Client: The site on my target, eukaryotic translation initiation factor 4C, features a lone tryptophan in a loop. How does my 86-residue minibinder meet it?

Target sequence: MPKNKGKGGKNRRRGKNENESEKRELVFKEDGQEYAQVIKMLGNGRLEAMCFDGTKRLCHIRGKLRKKVWINTSDIILVGLRDYQDNKADVILKYNADEARSLKAYGELPEHDETVTLGDED

Starting binder: ERTFYLSIMYDDSDPDDPTFFVEQGYPGGDAAAAWFDANDEEDVVEGTIKKVREFGFEVSEEELREMLEEARKNPGKEITEYRKQQ

Consultant: Every structure and outcome here is computed, with no binding measurements behind it. That tryptophan, target W70, touches binder V22, Q24, A32, A34, F36 and K51. Alongside, the binder's third strand pairs with the backbone of target K68, I71 and T73. This design is our first baseline, and any mutant that improves on the baseline replaces it.

Client: Is it correct to say that the F36W mutant outperforms the baseline?

Consultant: Yes, it is predicted to outperform it. On the third strand, binder position 36 lies against target K68 and W70 with either ring. The larger indole plausibly covers them more fully. F36W is carried forward.

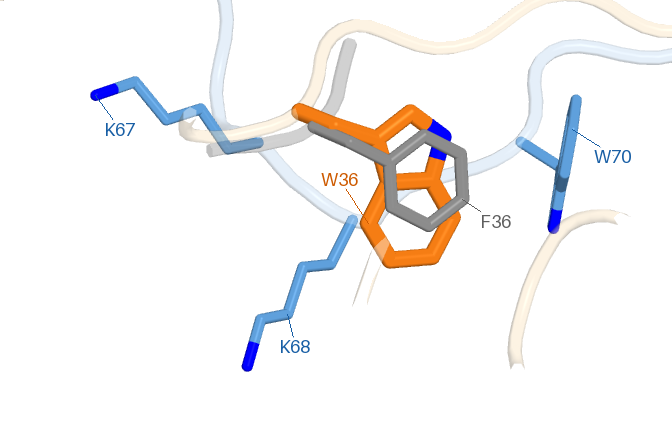
F36W is shown beside target K67, K68 and W70, with the old side chain gray, the new one orange and target residues blue. Each close-up shows one of several predicted models, with close polar atoms joined by dashes; the text counts only contacts that most of the models share.

Client: Weaker or stronger: the binder with P27V+D30S?

Consultant: Stronger, by prediction. Binder loop position 27 has no lasting target contact either way, and position 30 on the third strand still only grazes target T73. Elsewhere, binder E78 gains contact with target G43. These contacts hardly explain the gain, and neither mutation can be singled out. Both join the baseline.

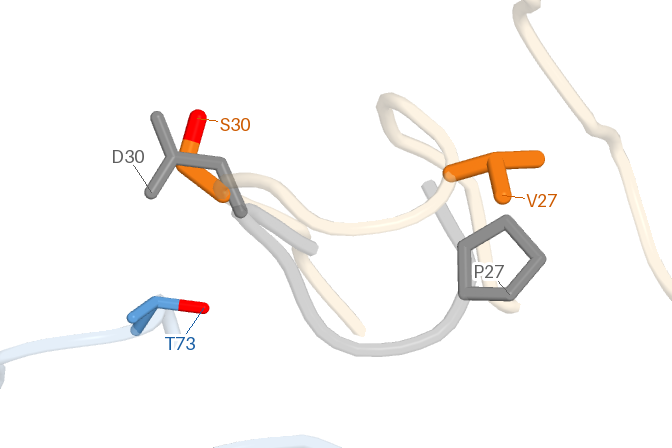
D30S and P27V are shown with target T73.

Client: Would D17T+A34R+W36M be preferred over the baseline?

Consultant: No, the baseline is expected to bind better. Binder loop residue 17 loses its salt bridge to target K67. On the third strand, R34 keeps alanine's contact with target W70, reaches K68 and V69, and hydrogen-bonds to the K68 backbone. However, binder M36 retains only target W70, while target K68 loses its backbone bond to binder W35 and its packing with binder D43. Those losses may outweigh what arginine adds.

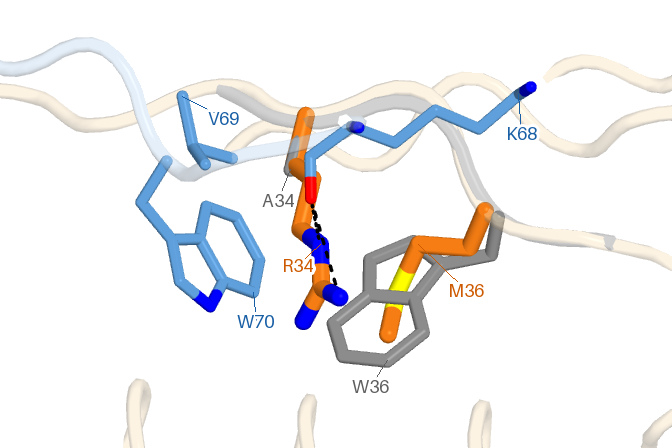
A34R and W36M appear with target K68, V69 and W70, the old binder overlaid on the new pose.

Client: Is A33I+W35F+E78A an upgrade?

Consultant: No, a large predicted downgrade. On the binder's third strand, I33 keeps alanine's contacts and adds target I61. Binder F35 stays against target I61 and G63, exchanging G45 for R62 and L65, but lacks the ring NH with which tryptophan can bond to the I61 backbone. Binder loop residue 78 loses its hydrogen bond to the target N44 backbone, and binder M9 and F21 lose contact with N44 too. The missing hydrogen bonds are plausible causes, though no mutation is isolated.

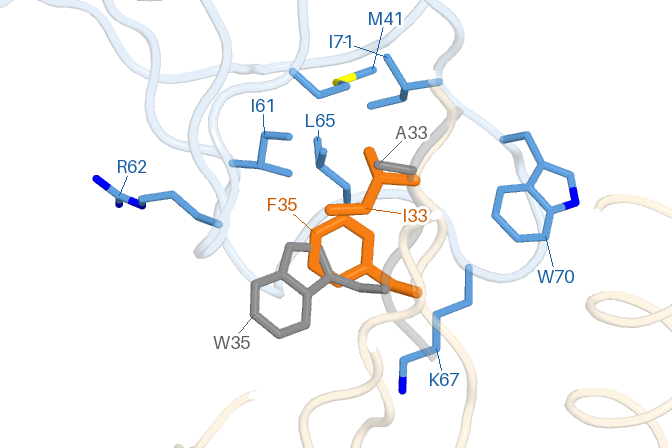
W35F and A33I are shown among target M41, I61, R62, L65 and I71.

Client: Does Q24L+W35Y+W36F outperform the baseline?

Consultant: No, it underperforms in the predictions. Binder position 24, on the second strand, still touches target W70, and F36 still meets target K68 and W70. Binder Y35 loses contact with target G45 and the hydrogen bond to the I61 backbone. Tyrosine has a donor, but perhaps not where it is needed. The smaller ring at 36 may also contribute.

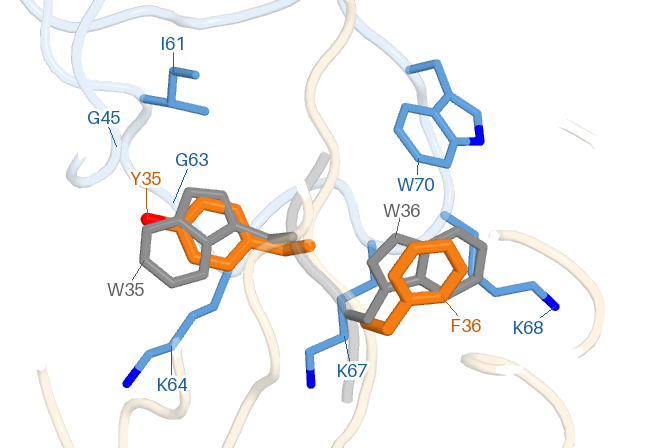
W35Y and W36F are shown with target G45, I61, G63, K68 and W70.

Client: Is binding weaker or stronger with D14G+A34P?

Consultant: Predicted to be far weaker, with no reliable placement on the target. In the baseline, binder loop residue D14 has no persistent contact, while A34 rests on target W70. Proline lacks a backbone NH and fits poorly within strands, so it may distort the pairing strand, although glycine could also loosen the loop.

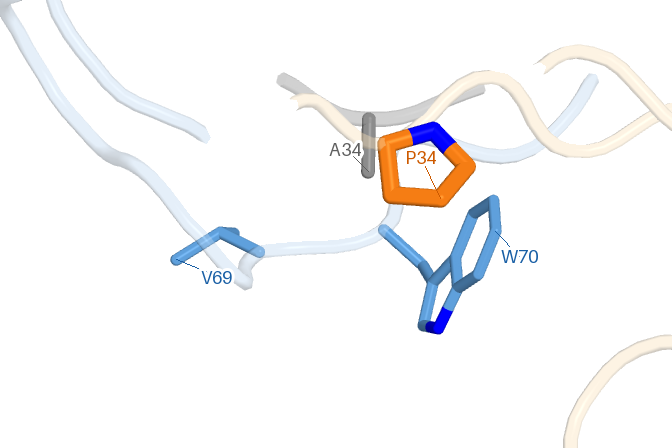
A34P appears by target V69 and W70, the mutant overlaid on the earlier design's pose.

Client: Would T19S be preferred for engaging the target?

Consultant: No, neither is predicted to bind better. Threonine and serine at this second-strand position both just brush target K67, so the methyl group seems to matter little. Binder E78 loses contact with target G43 at no evident cost. The baseline keeps T19.

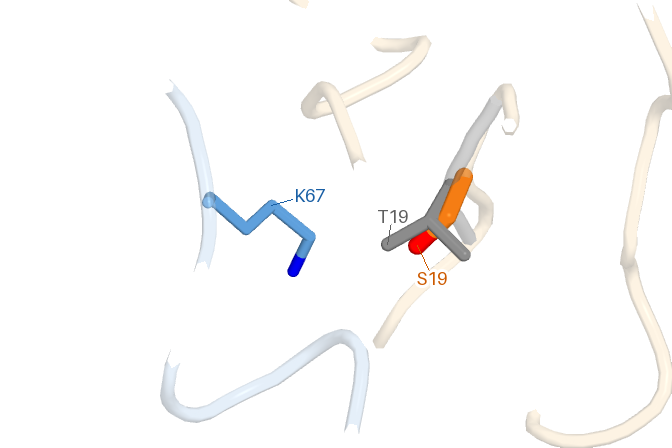
T19S is shown next to target K67.

Client: Is W36F alone an upgrade?

Consultant: No, a modelled downgrade. Phenylalanine keeps both target partners, K68 and W70. Binder A32 gains contact with target W70 and binder W35 bonds to the target R62 backbone, while binder F21 leaves target N44. Taken with F36W, this suggests that the broader ring is useful even when its partners stay the same.

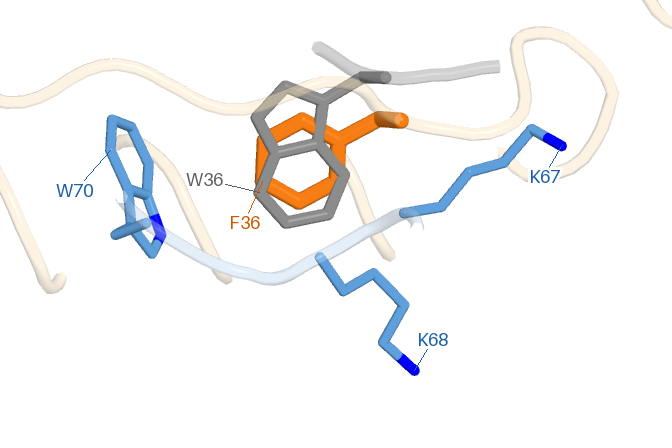
W36F is shown against target K67, K68 and W70.

Client: Is it fair to say that the two together, T19S+W36F, outperform the baseline?

Consultant: No, predicted performance is on par. Binder S19 still only skims target K67. The contacts shift as with W36F alone, except that binder W35 also settles against target K67. That might offset the smaller ring, but how serine would bring it about is unclear. The baseline stands.

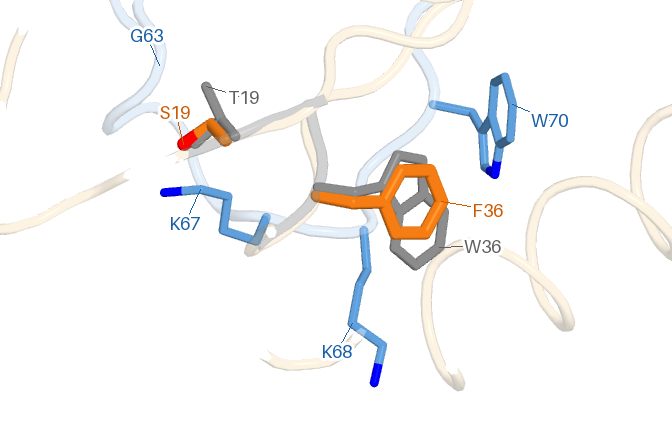
W36F and T19S are shown with target G63, K67, K68 and W70.

Client: Weaker or stronger with G29T+D37A?

Consultant: Much weaker in the prediction, which finds no convincing bound arrangement. These binder residues flank the pairing stretch of the third strand, and in the baseline they only lightly touch target T73 and K67, respectively. Such contacts don't explain the loss. Glycine's backbone freedom or aspartate's charge near the target's lysines might matter.

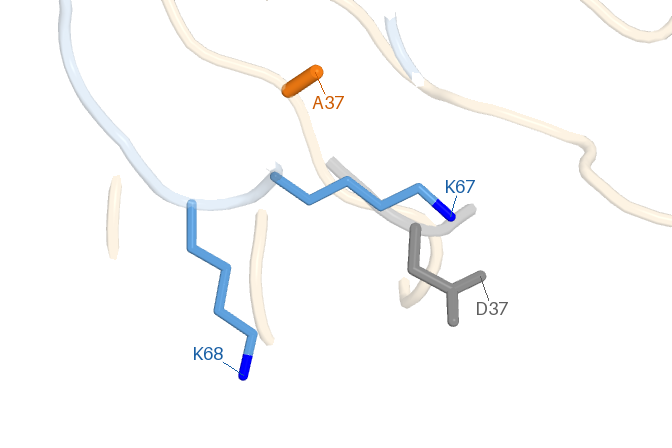
D37A appears near target K67 and K68, the mutant overlaid on the earlier design's pose.

Client: Would T19S+F21Y+Q24M be preferred over the baseline?

Consultant: Yes, it is predicted to bind better. All three sit on the binder's second strand. S19 remains marginal at target K67, Y21 keeps target N44 and G45 but gives up I61, and M24 takes over glutamine's contact with target W70. Methionine may suit the indole better, and tyrosine the polar loop, but neither is isolated, and T19S alone is neutral. All three enter the baseline.

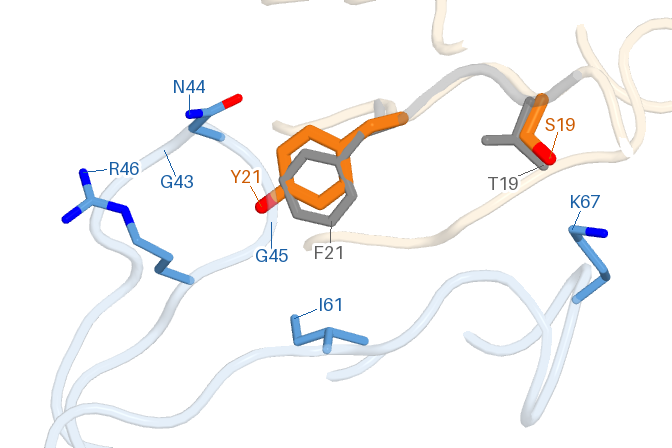
F21Y and T19S are shown with target N44, G45, I61 and K67.

Client: Is A34S an upgrade?

Consultant: More of a sidegrade, as modelled. Binder S34 keeps alanine's contact with target W70 and adds a hydrogen bond to the target V69 backbone. That bond may only repay the cost of taking the hydroxyl out of water. A34 stays.

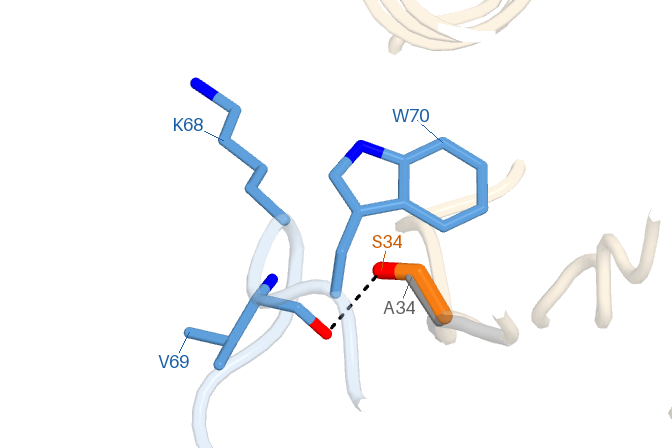
A34S is shown beside target K68, V69 and W70.

Client: Is it correct that A32E+W36T outperforms the baseline?

Consultant: No, it is predicted to underperform badly, with no dependable pose. In the baseline, third-strand A32 touches target W70 and N72, and binder W36 covers target K68 and W70. A charge at one position and a short side chain at the other could each disrupt the packing around that target tryptophan.

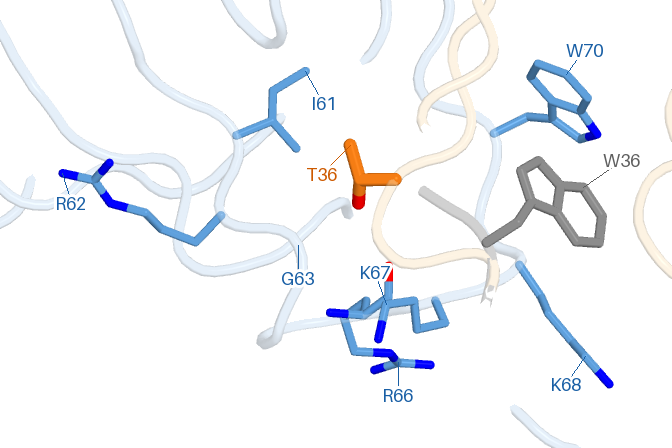
W36T appears with target K67, K68 and W70, the mutant overlaid on the earlier design's pose.

Client: Weaker or stronger: the Y21F+A32P+W36D mutant?

Consultant: Far weaker is the prediction, and its position is too uncertain to read new contacts. Binder residue 21 loses its hydroxyl where it would meet target N44 and G45, proline enters the pairing strand, and aspartate replaces the ring that covers target K68 and W70. Earlier baselines dock with F21, so the other two mutations are likelier causes.

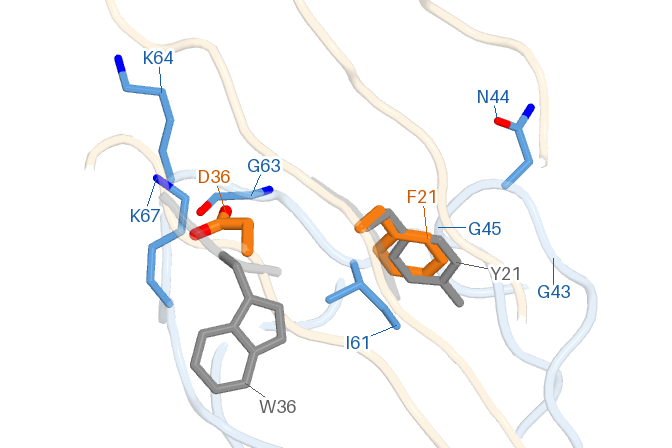
W36D and Y21F appear with target N44, G45, I61 and K67, the mutant overlaid on the earlier design's pose.

Client: Would W36F+D43E be the better choice for engaging the target?

Consultant: No, neither it nor the baseline has a predicted edge. Binder F36 keeps the contacts with target K68 and W70. On the binder's first helix, E43 lies against target K68 and forms a salt bridge with it, just as aspartate does. The longer acid might compensate for the smaller ring, but the contacts don't show that. Neither mutation is kept.

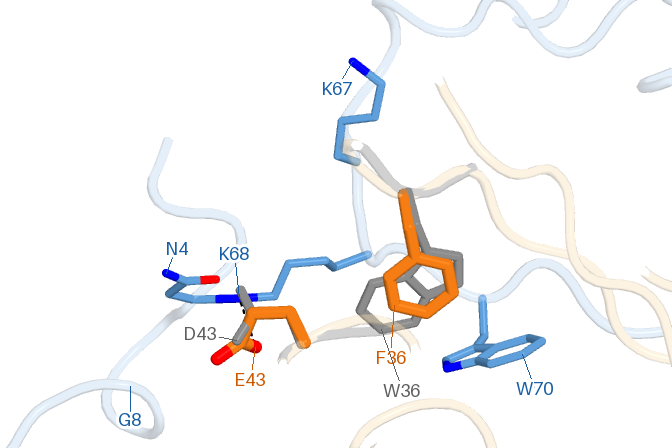
W36F and D43E appear with target K67, K68 and W70, the old binder overlaid on the new pose.

Client: Is E23N an upgrade?

Consultant: No, a severe computed downgrade, leaving no trustworthy pose. Binder E23, on the second strand, lies against target M41 and hydrogen-bonds to the target G43 backbone. Asparagine is shorter and uncharged, and probably cannot do both jobs. Here the loss traces to a single mutation.

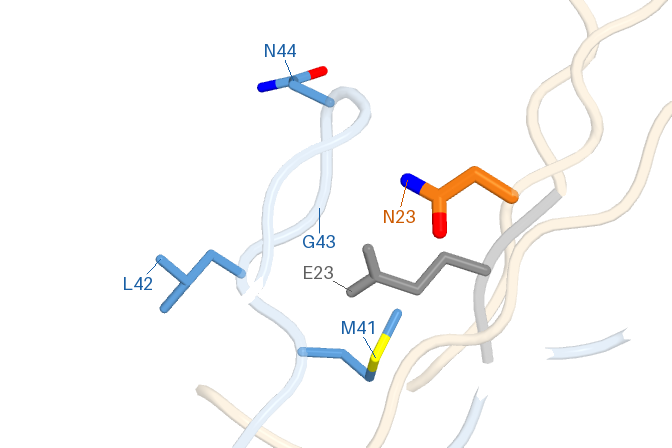
E23N is shown with target M41, L42, G43 and N44.

Client: Which design comes out best overall?

Consultant: The one carrying T19S+F21Y+Q24M+P27V+D30S+F36W. It is predicted to bind far better than the starting design, and its interface is modelled with confidence.

Final binder: ERTFYLSIMYDDSDPDDPSFYVEMGYVGGSAAAAWWDANDEEDVVEGTIKKVREFGFEVSEEELREMLEEARKNPGKEITEYRKQQ

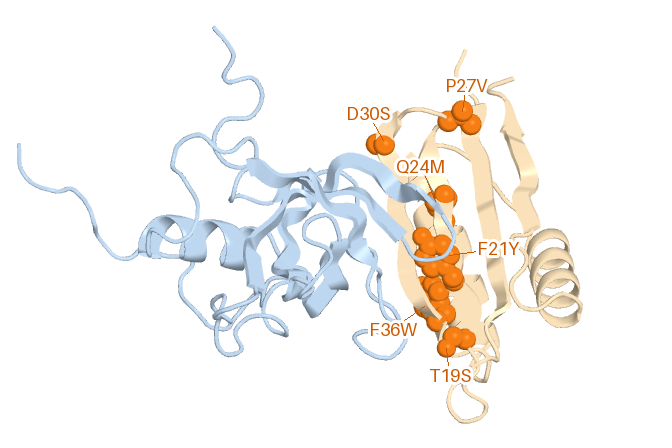
The whole final complex shows the target in pale blue, the binder in pale orange and the side chains that differ from the start as orange spheres.

Client: So what does this target want from a binder?

Consultant: The predictions favor a strand whose residues 31, 33 and 35 pair with the backbone of target T73, I71 and K68. Around target W70, they favor small residues at binder 32 and 34, with alanine or serine acceptable at 34, supported by V22, M24 and K51. Binder 36 does best with an aromatic ring. Tryptophan is the safer choice, as phenylalanine matches it only alongside certain other mutations.

They also favor side chains that bond to the target's backbone: binder E23 to G43 above all, and probably binder W35 to I61 and E78 to N44. Binder Y21 covers target N44 and G45, while acids at binder 14, 17 and 43 meet target K64, K67 and K68.

They disfavor asparagine at binder 23. On the less direct evidence of combined mutations, they also argue against proline in the pairing strand, a charge at 32, smaller rings at 35, nonaromatic residues at 36, and replacing G29 and D37 together, however peripheral those two look.